# Designing a minibinder against peptide deformylase

The target is peptide deformylase from Longispora fulva, a member of the enzyme family that removes the formyl group from newly made proteins. The site considered here consists mostly of loops, bordered by a few helical residues.

Target sequence: MTIVQDPCSTMASLGVAQMGDPQLSRFARRLTLPAERSVAERVEEALLLAAERVQHHHPFANGLGVAANQLGYAESVAVVRPRDGGYLTFFNPRIIERSVEHDEQYEGCLSFFDVRGLVPRPLRIVVAHTGIDGVERKSEFTAGLARLVGHELDHLEGRLYTAHMRTPLMPVEEYLRIRKDWDYGQS

Starting minibinder, 65 residues: MPEAIEFRKSFDKDNPDDLYKFYSHMNDKTLKEFYEELKKLYKKKGSKKDIKKLYKKFMKKLAKQ

Folding the sequences together gives this model.
Amino acid sequence: MTIVQDPCSTMASLGVAQMGDPQLSRFARRLTLPAERSVAERVEEALLLAAERVQHHHPFANGLGVAANQLGYAESVAVVRPRDGGYLTFFNPRIIERSVEHDEQYEGCLSFFDVRGLVPRPLRIVVAHTGIDGVERKSEFTAGLARLVGHELDHLEGRLYTAHMRTPLMPVEEYLRIRKDWDYGQS
Amino acid sequence: MPEAIEFRKSFDKDNPDDLYKFYSHMNDKTLKEFYEELKKLYKKKGSKKDIKKLYKKFMKKLAKQ
């Protein structure tokens, strides 16, 4: 079984808001932690369950992220499943440092999953975020994980990856065809 | 990816900063309209020329807002 027939309809059926939904353009509300711990944990649980449903339906080798506003939650929460597994949860995250050095890689988004975009992003970021205990924390991410985290943090600021692009969007079928031809040309 | 780089160079020659402004400042409604028209154009296998025409159409729409 594949998801070839309609990836956007599939993601919508899994509860992911789709392009055009005004929720995707709204700025996330900061949590007051630890006072709002029960809200934070409820939203985190919802995101983790959604991420698992998505992963089961469409396995992502390079990682997956889900932001709260993609599931209709207003709170500043995102979860990221890196390539090597496990989950990172962020409450009230914001990027506080960006390297000058950038790369460009293709991204997909669960909220408009039938296209891909070539997106420039910093190779290194530092993220400030709030622990469930209310303590401010800083985490550093590089390369692909920095890209994945940055993608989700954009969502929490009401931004889609298209806001960073300088090139046309590409339908996923064309992207996959180009990637396949490229792989053959690399040997 | 060589094909992706070559395609990007084609747009960089024409309107590199215009595409950035286009994506960065588009409201949700216009972005959805653009996305739906782009999908229709790809479904009927529109040419690169047709795709560029679609982008120019929406750039003009955005400029009048």
């Amino acid at each position: 079984m594949t998801i070839v027939q309609d990836p956007c309809s599939t993601m919508a059926s899994l509860g992911v808001a789709q392009m055009g939904d005004p929720q995707l353009s709204r700025f996330a509300r900061r949590l007051t932690l630890p006072a709002e711990r029960s809200v934070a944990e409820r939203v985190e649980e919802a995101l983790l369950l959604a991420a698992e449903r998505v992963q089961h339906h469409h396995p992502f080798a390079n990682g997956l992220g889900v932001a709260a506003n993609q599931l209709g939650y207003a709170e500043s929460v995102a979860v990221v499943r890196p390539r090597d597994g496990g989950y990172l949860t962020f409450f009230n995250p914001r990027i506080i440092e960006r390297s000058v050095e950038h790369d460009e890689q293709y991204e997909g988004c669960l909220s408009f999953f039938d296209v891909r975009g070539l997106v420039p992003r910093p190779l290194r970021i530092v993220v400030a975020h709030t622990g469930i205990d209310g303590v401010e924390r800083k985490s550093e991410f590089t390369a692909g994980l920095a890209r994945l985290v940055g993608h989700e943090l954009d969502h929490l600021e009401g931004r889609l990856y298209t806001a960073h692009m300088r090139t046309p969007l590409m339908p996923v079928e064309e992207y996959l065809r180009i990637r396949k031809d490229w792989d053959y040309g690399q040997s | 990816m060589p094909e992706a780089i070559e395609f990007r160079k084609s747009f960089d020659k024409d309107n590199p900063d215009d595409l950035y402004k286009f994506y960065s400042h588009m409201n949700d409604k216009t972005l959805k309209e653009f996305y739906e028209e782009l999908k229709k154009l790809y479904k009927k296998k529109g040419s690169k020329k047709d795709i560029k025409k679609l982008y120019k159409k929406f750039m003009k729409k955005l400029a009048k807002q």

All structures and binding effects below are computational predictions that experiments have yet to test. The starting design, which has no reliable modelled placement on the target, is the initial running best.

## The first helix and the loop before it

Changing aspartate 17 to glutamate and leucine 19 to aspartate gives a mutant that scores below the start. Neither design settles into a definite position, so contacts cannot explain the difference, and the start is kept.

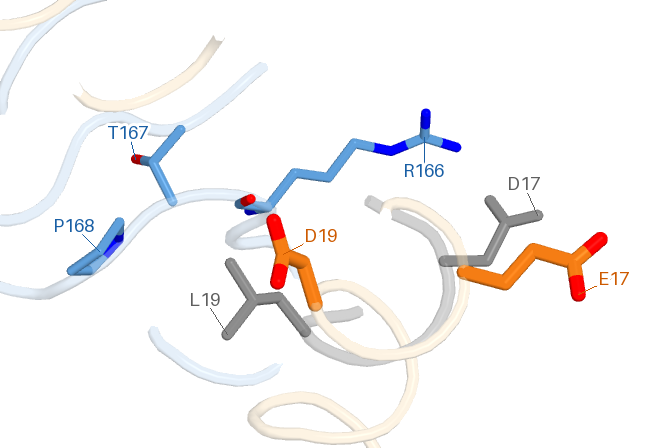
Leucine 19 to aspartate and aspartate 17 to glutamate near target Arg166, Thr167 and Pro168, with old side chains gray, new ones orange and target residues blue. Here and below, any dashes link polar atoms that lie close in one sampled model; some don't hold up in repeat predictions, and the text doesn't count them.

Lysine 13 to isoleucine, again with aspartate 17 to glutamate, scores far above the start. A defined interface appears: binder Ile13 rests against target Pro168, and binder Glu17 forms a salt bridge with target Arg166. A nonpolar side chain suits a proline ring, and an acid complements arginine. Since Glu17 was also in the previous mutant, it evidently does not guarantee a gain. Both mutations enter the running best.

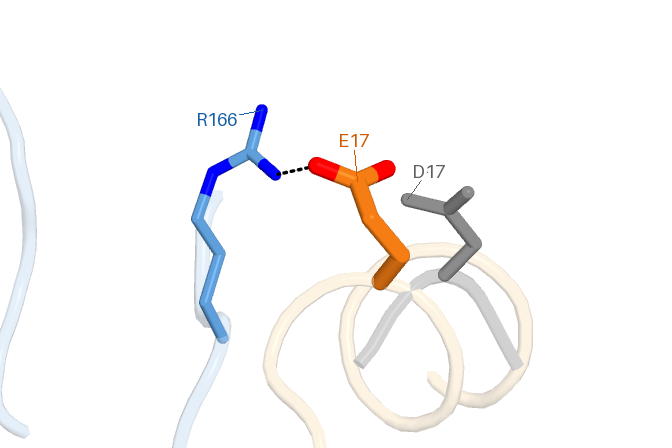
Aspartate 17 to glutamate beside target Arg166.

## Contacts across the helices

The combination of proline 16 to tyrosine, phenylalanine 34 to tyrosine and tyrosine 42 to tryptophan is computed to be strongly unfavorable. The binder can no longer be placed reliably. Its Tyr42 had hydrogen-bonded to the backbone of target Leu169 and touched target Met170 and Pro171. Tryptophan lacks the hydroxyl and is bulkier, a plausible cost, though the other mutations may contribute.

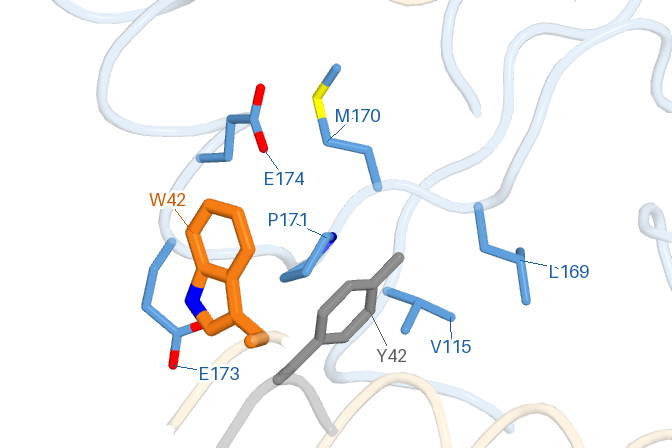
Tyrosine 42 to tryptophan near target Leu169, Met170 and Pro171.

Proline 16 to alanine with phenylalanine 34 to valine scores far below the running best. Binder Ala16 still meets target Arg166, but Val34 loses phenylalanine's faint contact with target Leu169. Binder Tyr42 gives up its hydrogen bond and its contact with target Met170, while Tyr23 gains a bond to the backbone of target Thr167. Shrinking residue 34 may disturb how the helices sit together.

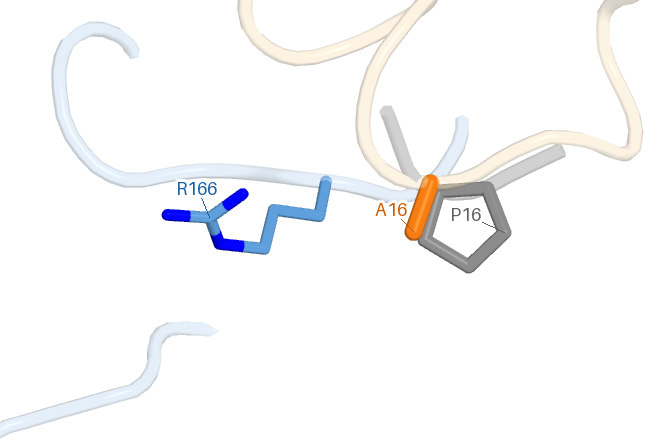
Proline 16 to alanine beside target Arg166.

Glutamate 17 to aspartate, leucine 19 to glutamate and lysine 39 to proline are together computed to be highly unfavorable. No dependable complex emerges. Each mutation carries a risk: aspartate has less reach toward target Arg166, glutamate puts charge where leucine lay along target residues 166 to 168, and proline may distort the second helix where lysine touched target Asp114.

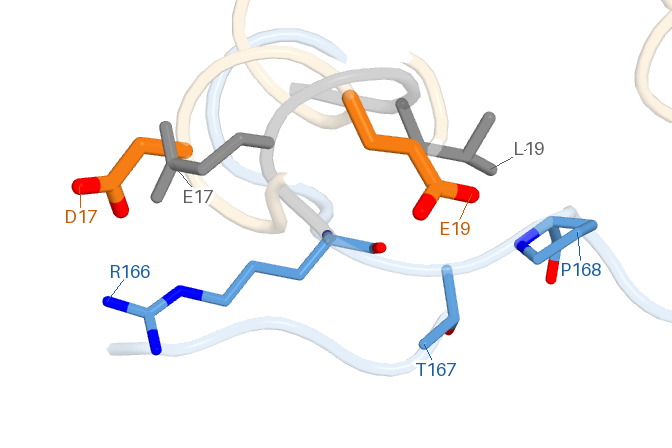
Leucine 19 to glutamate and glutamate 17 to aspartate near target Arg166, Thr167 and Pro168.

With aspartate 28 to glutamate and tyrosine 55 to histidine, the design scores below the running best. Binder residue 28 trades a hydrogen bond to target Ser25 for contact with target Gly20. Binder Tyr55 had leaned on target Pro168 and bonded to the Leu169 backbone, whereas the shorter histidine only grazes the proline. Binder Tyr42 loses its bond to that backbone too, and new contacts elsewhere apparently fail to compensate.

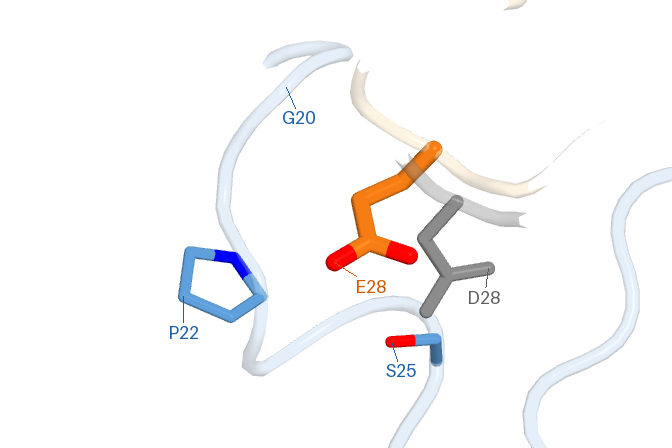
Aspartate 28 to glutamate near target Gly20, Pro22 and Ser25.

A mutant carrying serine 24 to aspartate, lysine 32 to arginine and tyrosine 35 to tryptophan falls far below the running best. Binder Trp35 keeps the hydrogen bond to target Asp114 but exchanges target Met19 for Met170 and Pro171. Binder Arg32 moves from target Gly20 to Met19, and Asp24 loses serine's slight contact with target Ala163. Although other contacts form, binder Leu38 and Tyr42 leave target Leu169 and Met170, respectively, so the larger ring may crowd its neighbors.

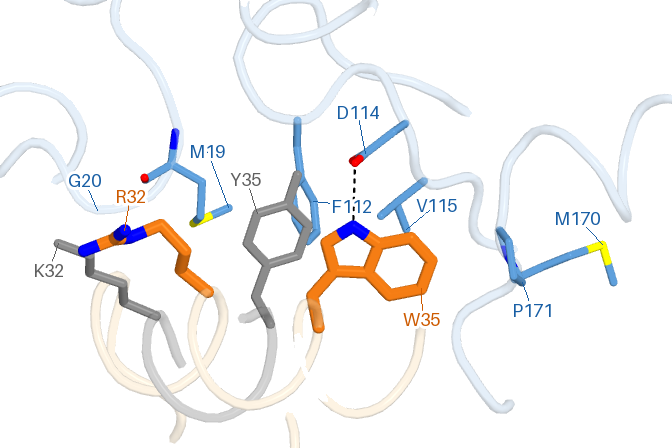
Tyrosine 35 to tryptophan and lysine 32 to arginine near target Met19, Gly20, Phe112, Asp114 and Met170.

Asparagine 27 to serine, glutamate 36 to lysine and phenylalanine 58 to tyrosine are computed to be very unfavorable as a set. None of these positions touches the target consistently, before or after. Binder Lys39 loses contact with target Asp114, but the contacts do little to explain so large a drop.

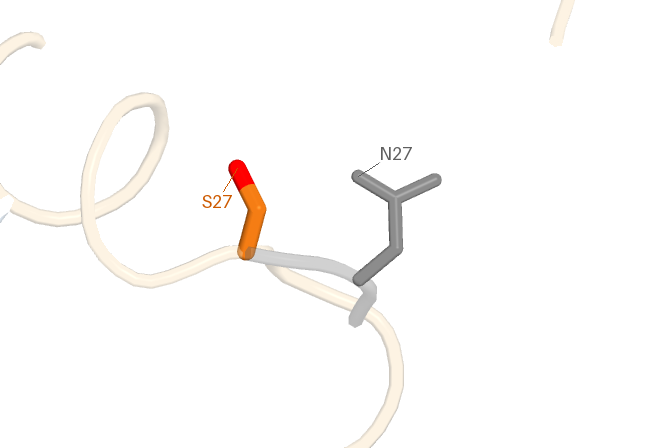
Asparagine 27 to serine, with no target residue near enough to draw.

Mutating glutamate 17 to arginine, lysine 32 to alanine and tyrosine 35 to glutamate puts the design far below the running best. Its placement becomes uncertain. Binder Tyr35 had spanned target Met19, Phe112, Asp114 and Val115, and glutamate would replace that broad ring with a negative charge beside an acid. Binder Arg17 would likewise face a like charge in target Arg166, while Ala32 offers little reach toward target Gly20.

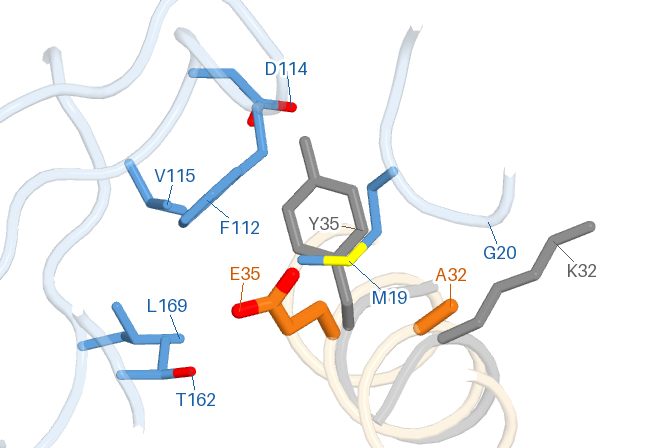
Tyrosine 35 to glutamate and lysine 32 to alanine, overlaid on the earlier design's pose near target Met19, Gly20, Phe112, Asp114 and Val115.

Tyrosine 23 to glutamine, lysine 32 to glutamine and tyrosine 42 to valine also score far below the running best. The model finds no convincing arrangement. Binder Tyr23 had lain against target Thr162, Met165 and Leu169 and, like Tyr42, bonded to the Leu169 backbone. Removing two rings that combine surface contact with hydrogen bonding is a likely cause.

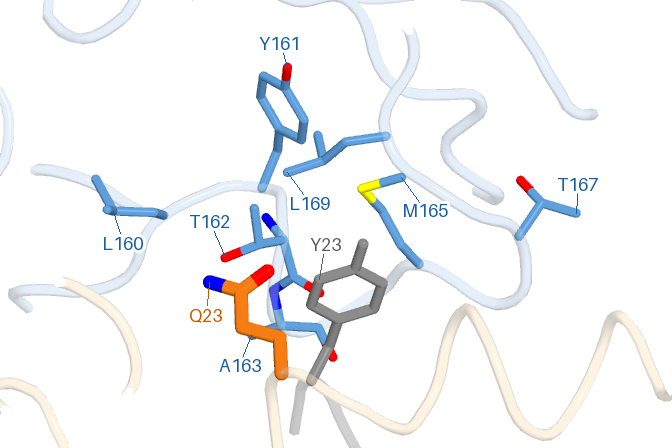
Tyrosine 23 to glutamine, superimposed on the earlier design's pose near target Thr162, Met165, Thr167 and Leu169.

## Around the target's Arg166 and Pro168

Leucine 19 to serine, tyrosine 23 to leucine and phenylalanine 34 to leucine prove strongly unfavorable in the computation. The binding position is again unresolved. Serine offers little surface to target residues 166 to 168, and leucine cannot supply the hydrogen bond of binder Tyr23. Either loss could matter, as could the smaller residue 34.

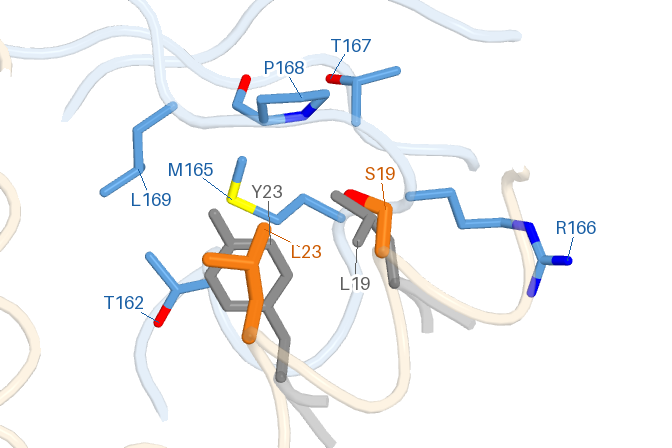
Tyrosine 23 to leucine and leucine 19 to serine near target Thr162, Met165 and Arg166 through Leu169.

Isoleucine 13 to valine paired with serine 24 to proline scores far below the running best. No trustworthy pose remains. Valine has one less carbon with which to reach target Pro168. Binder Ser24 only brushed target Ala163, but proline lacks the backbone NH a helix needs and may deform this segment.

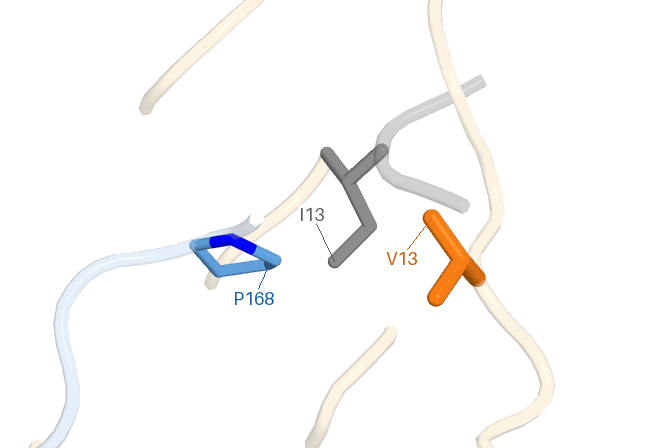
Isoleucine 13 to valine, placed on the earlier design's pose beside target Pro168.

Proline 16 to glutamine with leucine 19 to methionine is computed to be favorable. Binder Gln16 maintains contact with target Arg166, and binder Met19 touches target Arg166 and Thr167, though no longer Pro168. Binder Tyr23 swaps its nonpolar contact with target Leu169 for a hydrogen bond to the Thr167 backbone. Flexible side chains may help the helix settle, but that bond also appeared in much poorer mutants and cannot be the whole explanation. Both mutations join the running best.

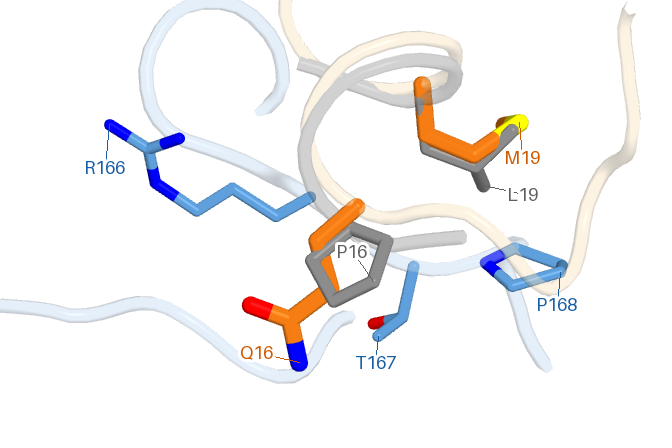
Leucine 19 to methionine and proline 16 to glutamine near target Arg166, Thr167 and Pro168.

Isoleucine 13 to phenylalanine plus glutamine 16 to glutamate scores below this new running best. Both binder residues keep their partners, target Pro168 and Arg166, but Glu16 also lies near target Glu104, where repulsion may offset any attraction to the arginine. Elsewhere, binder Lys39 loses the salt bridge it makes with target Asp114 in the running best.

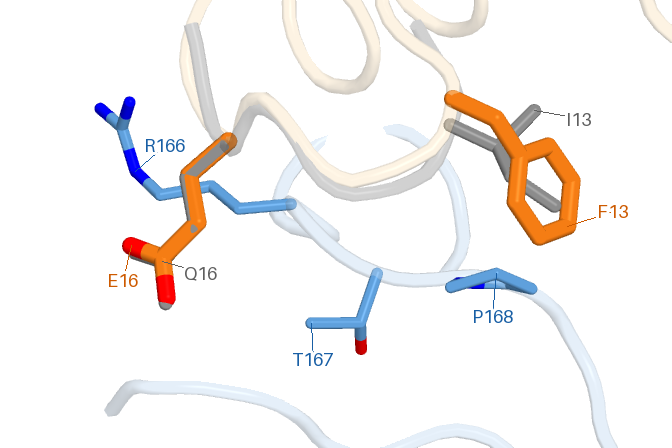
Glutamine 16 to glutamate and isoleucine 13 to phenylalanine near target Arg166, Thr167 and Pro168.

## The second helix and the first helix beside it

The pair lysine 32 to arginine and lysine 39 to glutamate is computed to be strongly unfavorable. The binder has no well-defined position. Reversing the charge at 39 would turn attraction to target Asp114 into repulsion. However, binder Arg32, near target Gly20, has appeared in another poor mutant and may share responsibility.

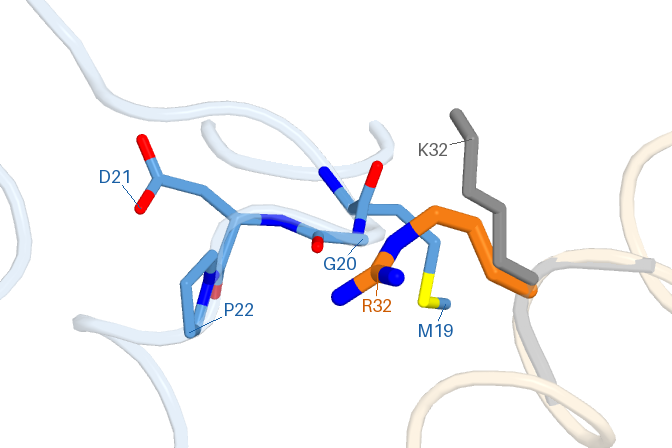
Lysine 32 to arginine, overlaid on the earlier design's pose near target Met19 through Pro22.

Returning methionine 19 to leucine while changing tyrosine 20 to glutamate scores far below the running best. Binder Leu19 regains target Pro168 and Glu20 still touches target Arg166, but binder Tyr23 loses its bond to the Thr167 backbone. Leucine served in an earlier running best, so suspicion falls more on losing the ring at 20, which may suit arginine's flat side chain better than an acid does here.

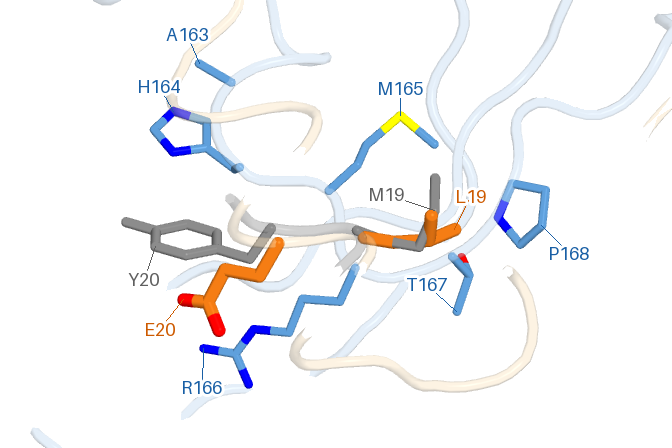
Methionine 19 to leucine and tyrosine 20 to glutamate along target Ala163 through Pro168.

For leucine 31 to isoleucine with phenylalanine 34 to aspartate, the computed effect is very unfavorable. The complex cannot be modelled with confidence. Binder Leu31 had touched target Met19, and isoleucine branches differently. Aspartate at 34 would bring charge close to nonpolar target Leu169 and might destabilize the binder itself.

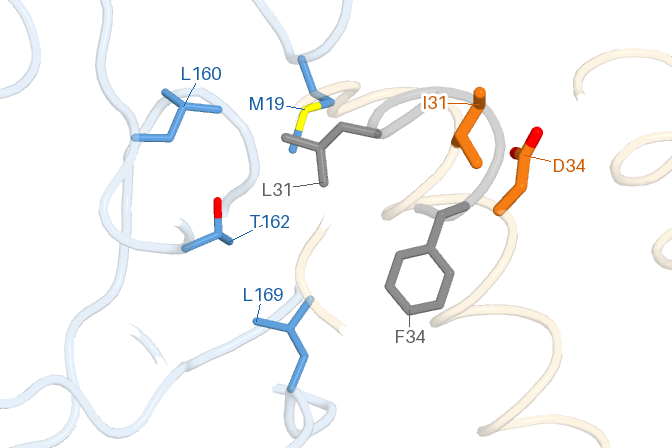
Leucine 31 to isoleucine and phenylalanine 34 to aspartate, superimposed on the earlier design's pose near target Met19, Leu160, Thr162 and Leu169.

Lysine 21 to alanine, serine 24 to glutamine and lysine 32 to tyrosine together score above the running best. Binder residue 21 stays clear of the target, while the longer Gln24 reaches the backbone of target Ala163 with a hydrogen bond. Binder Tyr32 covers both target Met19 and Gly20, where lysine met only the glycine, and binder Met19 picks up target Pro168. These gains plausibly outweigh the loss of the salt bridge from binder Lys39. All three mutations are kept.

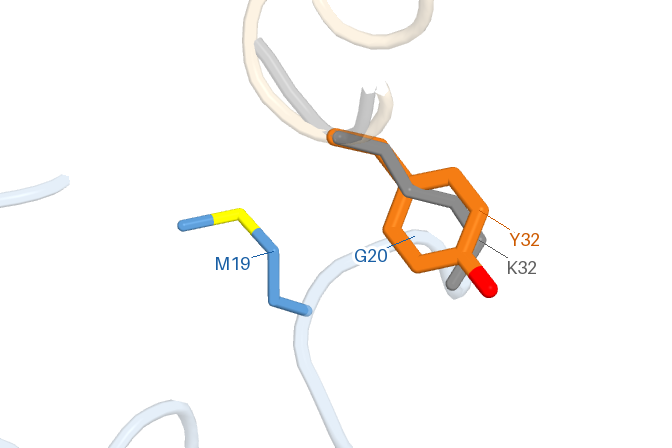
Lysine 32 to tyrosine beside target Met19 and Gly20.

## The whole interface

This last mutant is the best overall, scoring far above the start with a confidently predicted interface. It carries Ile13, Gln16, Glu17, Met19, Ala21, Gln24 and Tyr32, although the earlier salt bridge from Glu17 is not among its final contacts.

Final sequence: MPEAIEFRKSFDIDNQEDMYAFYQHMNDKTLYEFYEELKKLYKKKGSKKDIKKLYKKFMKKLAKQ

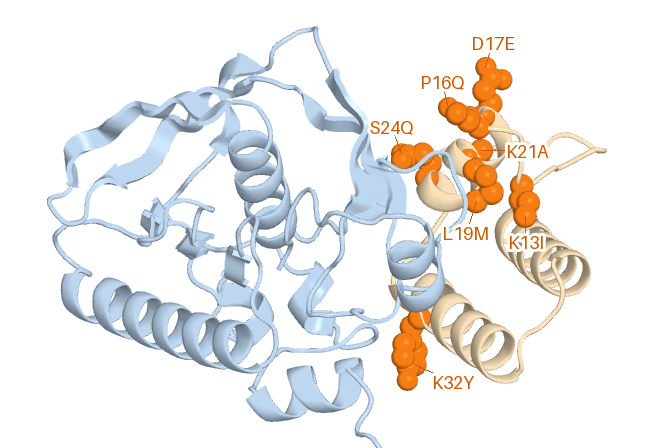
The final complex, with the target pale blue, the binder pale orange and side chains that differ from the start as orange spheres.

Because the mutations came in groups, individual preferences remain inferences. The predictions favor a binder that covers the target loop from Met165 to Pro171. Nonpolar binder Ile13 and Met19 meet target Pro168, and uncharged Gln16 and Tyr20 flank target Arg166. Binder tyrosines 23, 42 and 55 each pair ring contact with a hydrogen bond to the backbone of target Leu169, whose nonpolar surface suits binder Leu38.

On the neighboring surface, the predictions favor binder Leu31, Tyr32 and Tyr35 against target Met19, with Tyr35 extending to target Phe112, Asp114 and Val115 and Lys39 beside that aspartate. Binder Gln24 and Asp28 add hydrogen bonds to target Ala163 and Ser25. The changes to avoid, by these predictions, are acids at binder positions 16, 19, 20, 34, 35 or 39, prolines at 24 or 39, and replacement of the interface tyrosines or of Phe34.